The target is a DUF1795 domain-containing protein from Planctomycetia, possibly just one domain of it. The site is a mostly helical surface, and the binder is a nanobody, numbered sequentially along its chain.

Target: MNSPILSPLQLGDGDLFGMALLEPGLTSDLSTWTVTIHKHGLLTQTVLVRQPPRYDDQLVVLRQSVPRERIDGLKQIVLEEDLLTFGAFPTLYATDQEQTRLVIHLFGQRVTIDAYGPYFTVECGGSDEDKAKARRYCRLWEAILELTPFTPYGGLR

Starting nanobody: DVQLVESGGGLVHPGGSLRLSCAASGRTSILYIMGWFRQAPGKDREFVAAIRLRVGLTYYADSVQGRFTISRDNDKNSVYLQMNSLKPEDTAVYYCAASDDVGPVFNEENYDYWGRGTQVTVSS

Co-folded model of the target and the binder:
Amino acid sequence: MNSPILSPLQLGDGDLFGMALLEPGLTSDLSTWTVTIHKHGLLTQTVLVRQPPRYDDQLVVLRQSVPRERIDGLKQIVLEEDLLTFGAFPTLYATDQEQTRLVIHLFGQRVTIDAYGPYFTVECGGSDEDKAKARRYCRLWEAILELTPFTPYGGLR
Amino acid sequence: DVQLVESGGGLVHPGGSLRLSCAASGRTSILYIMGWFRQAPGKDREFVAAIRLRVGLTYYADSVQGRFTISRDNDKNSVYLQMNSLKPEDTAVYYCAASDDVGPVFNEENYDYWGRGTQVTVSS
């Protein structure tokens, strides 16, 4: 990957969660989309906006506070869905799906899950096991996304 | 322990529009998906549209793509189906459905809660 903006999401000291969207064929509204959540409740979202026709990149950084109980809820999802031992996301043989990434840093462990087409895999995965595994990923993805100011699916919350 | 109530059905001429509403009540905080299915006389119930409530992703049957729009109002736990350019083949009872899981939206077995339905008739 030669684009530094599309490089892996990096967690700083004290960040518990990271989330990234790496979409093929960047749109005019969003080119890079990342979220981190710190143990003390700071949510930081970074969105790189490419504005045609100049293709000048504009970095938008948003910060907000997340209540402790919502952070505890994310930890609970990680435990209930066994996300620290998730392994590889199921292979999907579809085109034009989004590339996503979750990073979890909890309990002395750091886990990165790269998922291509997570919702398409819920619908059309190759086996019931693949579909169920995709649902485990999507439960954390949705929980973090509910806290996120800009969604990758069409506009501001 | 979720109840769904549809409204907005009726009779309309071909090319016309209707807006269906579905209000959810009860333990609505557990819901992940709300959507619409329809059943014409003598036919199997079929998927129409759905929305993943927490993320806003929308899905449509091929037969309604570009004519129907699903939207949500999570503060009131309601979803809406705006139906434009209606055709006689859209005539059916329309059912609101909801799921308490992150599951497939096209598969009616994933939906745990169902409304009683509202009739839509498209006739000249």

The target's helices contribute Tyr119, Val122, Glu123, Arg135, Cys138, Arg139, Glu142, Leu145 and Glu146, and its loops add Thr151 and Tyr153. All structures and sequence effects here are inferred by computer, not measured. Each mutant is compared with the parent, the best design so far, and every replacement is in the nanobody.

Checked in silico, asparagine in place of Val105 looks like a large downgrade. This CDR3 valine hydrogen-bonds through its backbone to the target's Glu123, and the mutant has no reliable docked arrangement. Asparagine could make the same bond, so the contact alone doesn't explain the loss.

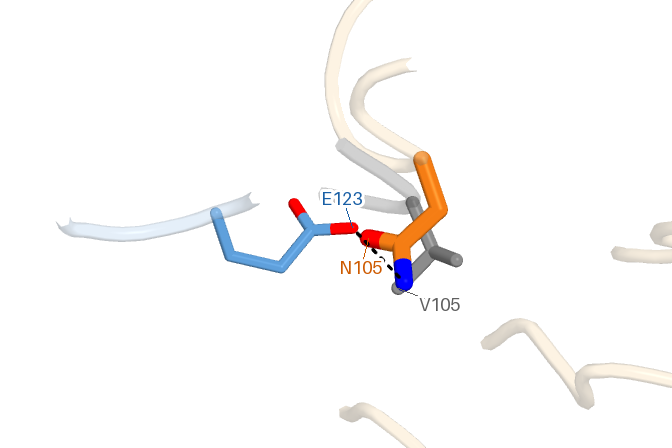
Asparagine in place of Val105 near the target's Glu123, with the old side chain gray, the new one orange and target residues blue. Dashes in these pictures mark polar contacts in a single prediction; only those that persist from model to model count as bonds in the text.

With tryptophan in place of Tyr32 and glutamine in place of Gly103, we see looser predicted binding. In CDR1, tyrosine only grazes the target's Glu142, while tryptophan rests against both it and Arg139. Position 103 in CDR3 stays marginal. The binder's Arg54 loses a backbone hydrogen bond to the target's Arg157, but the cause of the decline is unclear.

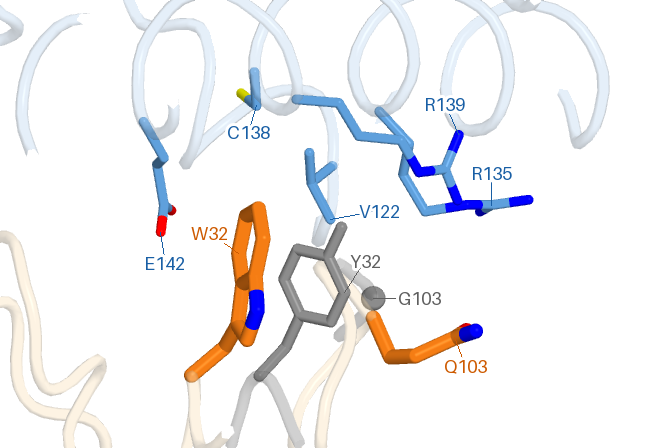
Trp32 and Gln103 with the target's Val122, Arg135, Cys138, Arg139 and Glu142.

With glycine in place of Tyr59, predicted affinity slips. The CDR2 tyrosine brushes the target's Tyr119 and Glu123, while glycine makes no lasting contact. The binder's Arg54 also loses contacts, suggesting that the ring helps position the loop.

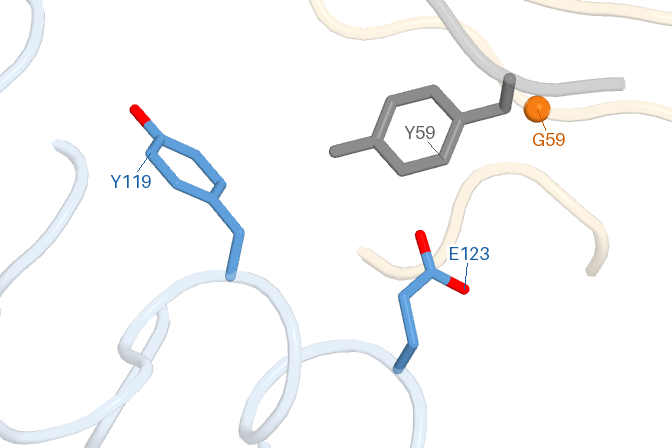
Glycine in place of Tyr59, near the target's Tyr119 and Glu123.

Methionine in place of Gly103 with aspartate in place of Asn107 is a predicted upgrade. Position 103 still only skims the target's Val122, Glu123 and Arg135, and 107 stays out of contact. The benefit may be indirect: the binder's Tyr59 settles against the target's Glu123, Arg54 gains contact with Glu142, and framework Arg72 no longer sits near the like-charged Arg157. Both replacements enter the parent.

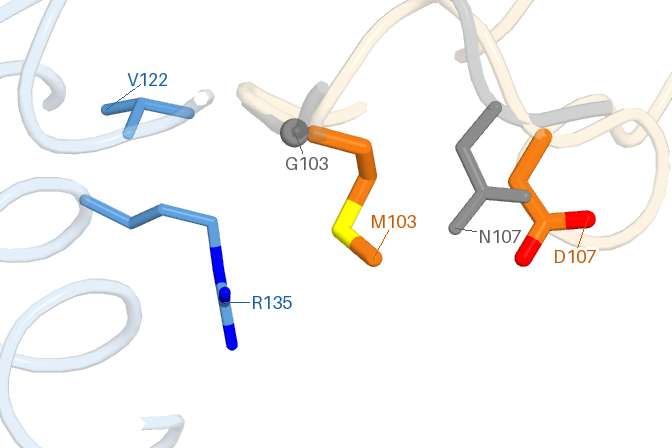
Met103 and Asp107 with the target's Val122 and Arg135.

Introduce glutamine in place of Arg54, leucine in place of Val55 and glutamate in place of Pro104, and modelled binding is much looser. Glutamine gives up a salt bridge to the target's Glu146, while leucine keeps valine's partners. Glutamate trades proline's packing against the target's Val122 and Glu123 for a salt bridge to Lys131. The nanobody shifts position, perhaps because proline's rigid ring was shaping CDR3.

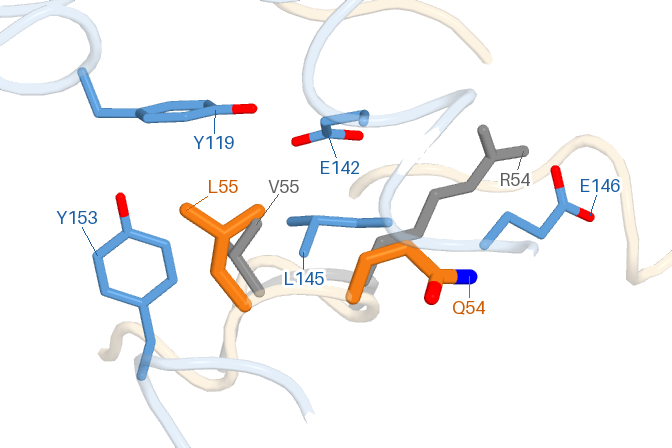
Gln54 and Leu55 with the target's Tyr119, Glu142, Leu145, Glu146 and Tyr153.

With lysines in place of Arg52 and Arg54, and proline in place of Val55, computed affinity falls sharply. The arginines form salt bridges to the target's Glu123 and Glu146, but the mutant cannot be placed with confidence. Lysine keeps the charge without arginine's flat, multi-point bonding group, and proline may distort CDR2.

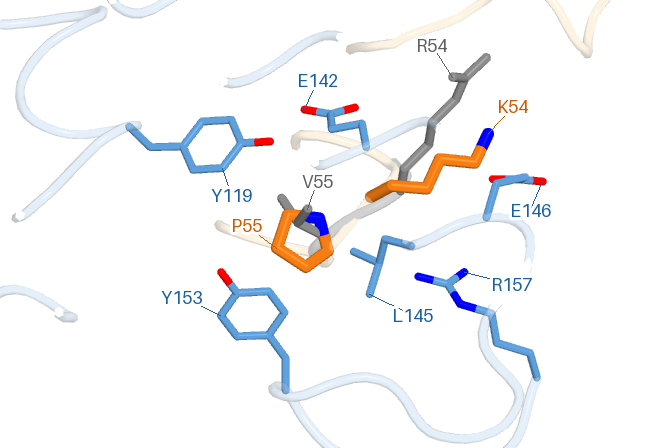
Lys54 and Pro55, overlaid on the parent's pose, with the target's Tyr119, Glu142, Leu145, Glu146, Tyr153 and Arg157.

Isoleucine in place of Arg54 looks like an upgrade in silico. The salt bridge to the target's Glu146 goes, but isoleucine nestles against Glu142, Leu145 and Glu146, with a backbone hydrogen bond to Arg157. Glutamates have nonpolar stems, and covering those along with a leucine seems worth more than an exposed charge pair. Ile54 is carried forward.

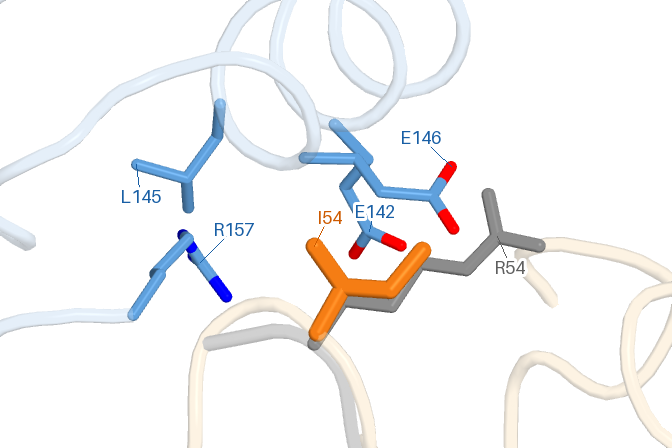
Isoleucine in place of Arg54, with the target's Glu142, Leu145, Glu146 and Arg157.

Arginine in place of Ile54, tryptophan in place of Leu57 and isoleucine in place of Val102 give much looser predicted binding. Arginine regains its salt bridge but leaves the target's Leu145. Tryptophan reaches beyond Tyr119 to Glu98 and Tyr153, and Ile102 extends from Arg139 to Val122, Cys138 and Glu142, with a backbone bond to Arg135. The added contacts do not rescue this combination.

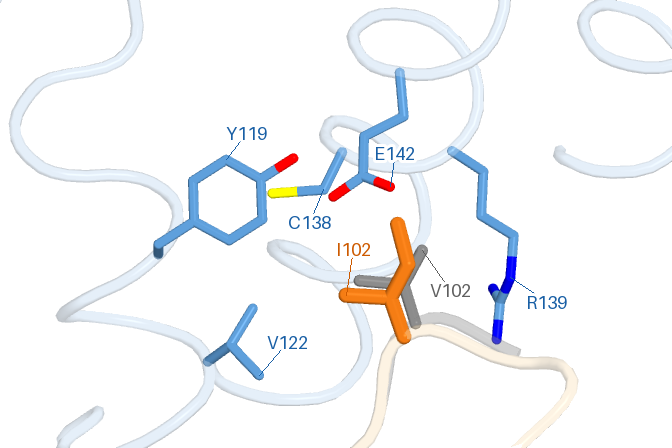
Isoleucine in place of Val102, with the target's Tyr119, Val122, Cys138, Arg139 and Glu142.

With arginine in place of Ile54, phenylalanine in place of Asp101 and glycine in place of Met103, expected affinity drops steeply. Two earlier replacements are undone, giving up packing against the target's Leu145 and against Arg135, which Met103 touches in this parent. Phenylalanine leans on Arg135 but forfeits aspartate's salt bridge to Arg139.

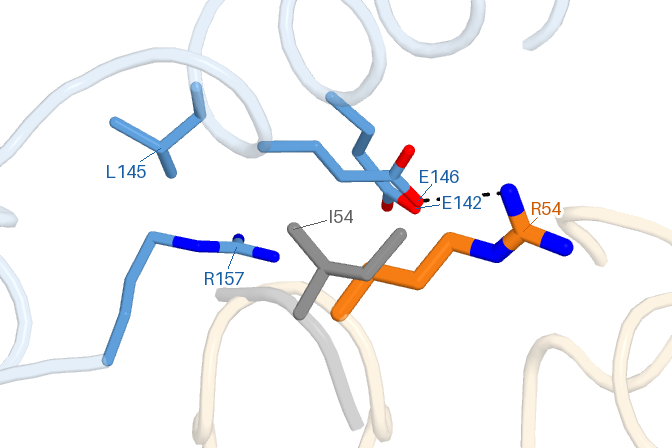
Arginine in place of Ile54, with the target's Glu142, Leu145, Glu146 and Arg157.

Tryptophan in place of Asp101, alone, is a large predicted downgrade. The ring lies against the target's Arg139, but the salt bridge is gone. Here the charge pair seems to matter more than covered surface.

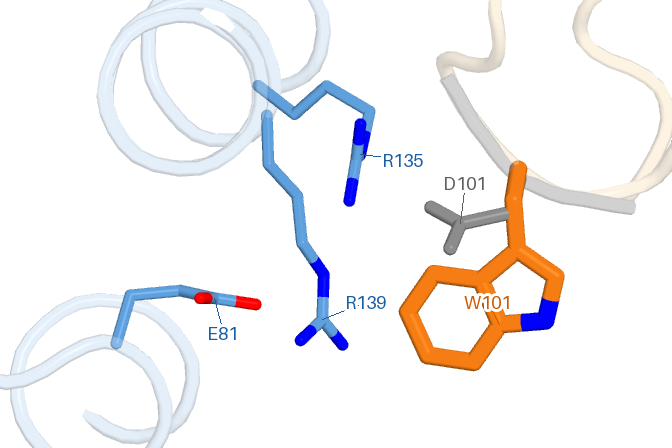
Tryptophan in place of Asp101, with the target's Glu81, Arg135 and Arg139.

Bring in histidine in place of Tyr32, tryptophan in place of Val102 and asparagine in place of Met103, and modelled binding loosens greatly. The original residues touch the target's Glu142, Arg139 and Arg135 respectively, whereas the mutant finds no convincing fit. Tryptophan may be too bulky against this helix, though its effect isn't isolated.

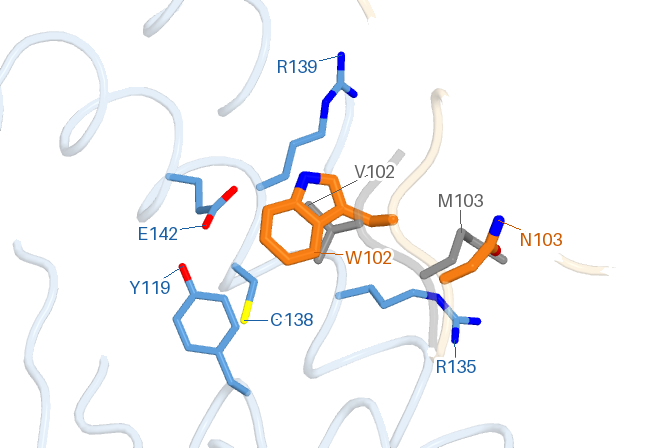
Trp102 and Asn103 with the target's Tyr119, Arg135, Cys138, Arg139 and Glu142.

With phenylalanine in place of Tyr32 and threonine in place of Val55, predicted affinity is preserved. The ring's contact moves from the target's Glu142 to Arg139. Threonine, shaped much like valine, keeps Tyr119 and Tyr153 and swaps Leu145 for Glu142. With no clear gain, the parent stays.

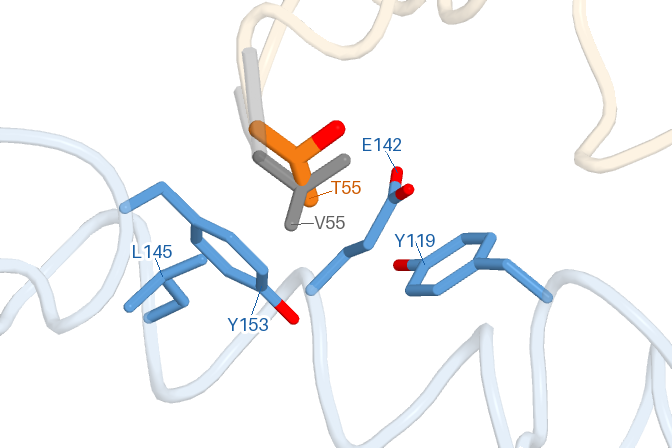
Threonine in place of Val55, with the target's Tyr119, Glu142, Leu145 and Tyr153.

Glutamate in place of Val55 with tyrosine in place of Phe106 looks like a large downgrade in silico. Either ring at 106 rests on the target's Glu123. Glutamate keeps valine's packing and hydrogen-bonds to Tyr119 and Trp141, but it brings a negative charge close to Glu142, the likelier problem.

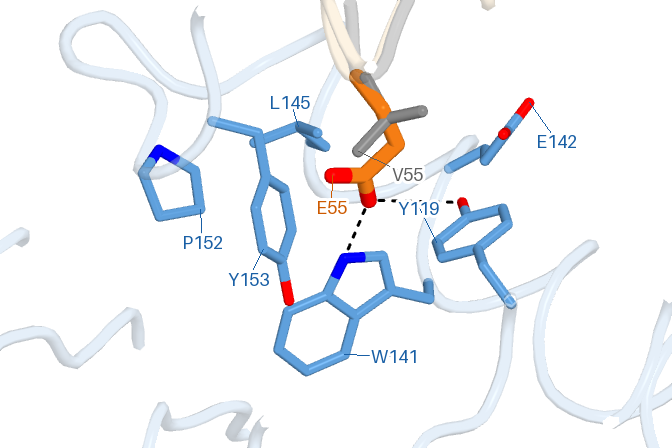
Glutamate in place of Val55, with the target's Tyr119, Trp141, Glu142, Leu145, Pro152 and Tyr153.

With leucine in place of Arg52 and asparagines in place of Tyr59 and Asp101, we see far looser predicted binding. No trustworthy complex emerges. The replacements remove the charges paired with the target's Glu123 and Arg139, plus a ring resting on Glu123, so several supports probably go at once.

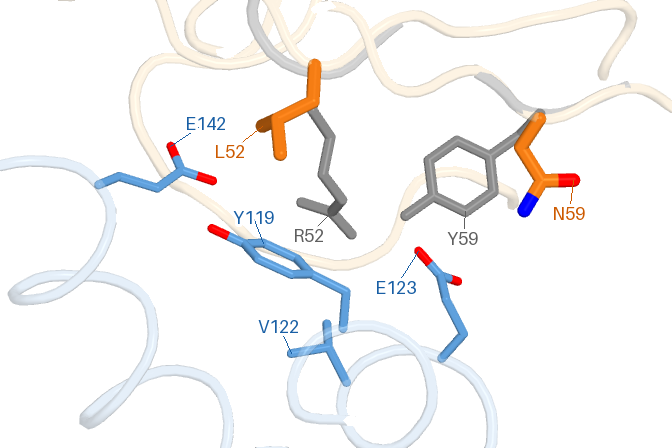
Leu52 and Asn59, overlaid on the parent's pose, with the target's Tyr119, Val122, Glu123 and Glu142.

With tryptophan in place of Ile54, computed affinity slips. The ring keeps the target's Glu146 but loses Glu142, Leu145 and the backbone bond to Arg157. This spot apparently rewards a compact shape as well as nonpolar character.

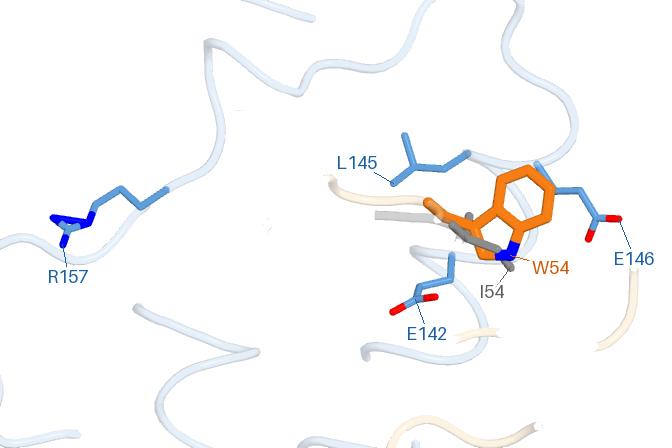
Tryptophan in place of Ile54, with the target's Glu142, Leu145, Glu146 and Arg157.

Alanine in place of Val55, isoleucine in place of Val102 and lysine in place of Phe106 make a predicted upgrade. Alanine lets go of the target's Leu145 but keeps Tyr119 and Tyr153, and the binder's Leu57 now reaches Tyr153 too. Isoleucine adds Cys138 and Glu142 to valine's contact with Arg139, plus a backbone bond to Arg135. Lysine only grazes Glu123, which the binder's Val105 now presses against. All three are kept and share the credit.

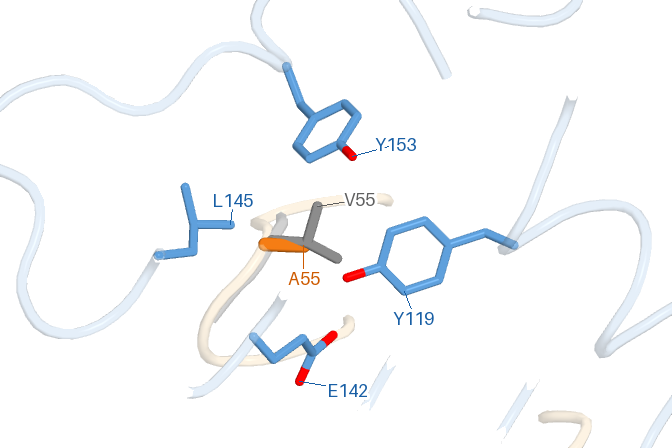
Alanine in place of Val55, with the target's Tyr119, Glu142, Leu145 and Tyr153.

Put lysine in place of Ala55 and phenylalanine in place of Leu57, and modelled binding is much looser. Lysine gains a salt bridge to the target's Glu98 and a hydrogen bond to Tyr153, while phenylalanine loses leucine's contact with Tyr119. Both are larger than what they replace and may crowd the two target tyrosines.

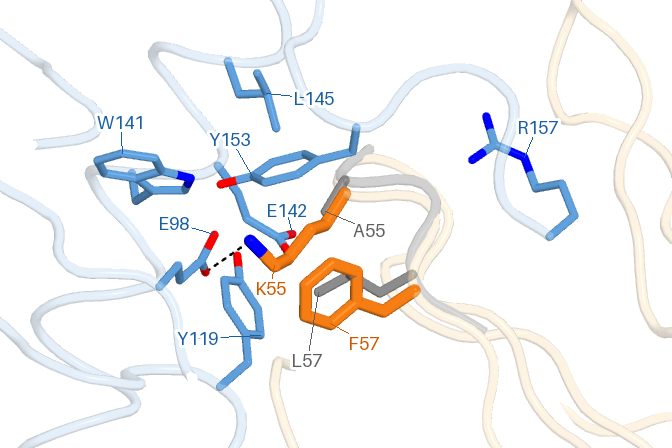
Lys55 and Phe57 with the target's Glu98, Tyr119, Trp141, Glu142, Leu145, Tyr153 and Arg157.

The best design overall carries Ile54, Ala55, Ile102, Met103, Lys106 and Asp107. It is predicted to bind far better than the starting nanobody, with a confidently modelled interface.

Final nanobody: DVQLVESGGGLVHPGGSLRLSCAASGRTSILYIMGWFRQAPGKDREFVAAIRLIAGLTYYADSVQGRFTISRDNDKNSVYLQMNSLKPEDTAVYYCAASDDIMPVKDEENYDYWGRGTQVTVSS

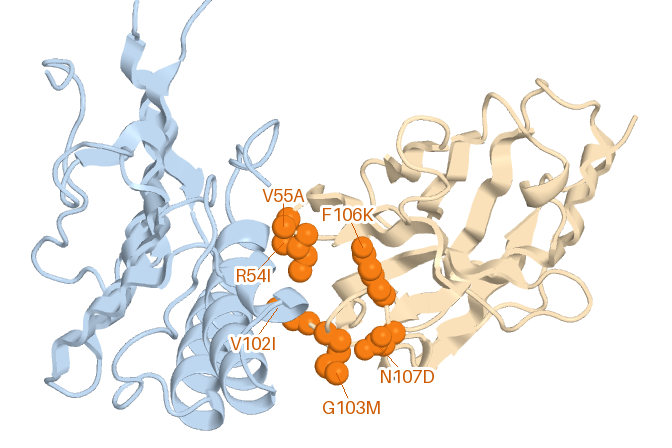
The final complex, with the target pale blue, the binder pale orange and side chains that differ from the start as orange spheres.

For this target, the predictions favor compact nonpolar side chains supported by two charged anchors. The anchors are the binder's Asp101, facing the target's Arg135 and Arg139, and Arg52, facing Glu123, though Arg52 is never tested alone. Isoleucine suits position 54, over the target's Glu142, Leu145 and Glu146, and appears to fit at 102, beside Cys138 and Arg139. The target's Tyr119 and Tyr153 seem to want a small, uncharged residue at 55 and leucine at 57. Keep the binder's Tyr59, Pro104 and Val105 around the target's Val122 and Glu123, with Met103 against Arg135.

The predictions argue against tryptophan at 54 or 101, glycine at 59 and asparagine at 105. Less firmly, since these come only in combinations, they disfavor a charge at 55 and bulky rings at 57 or 102. A new salt bridge or extra contact is no guarantee of better predicted binding here.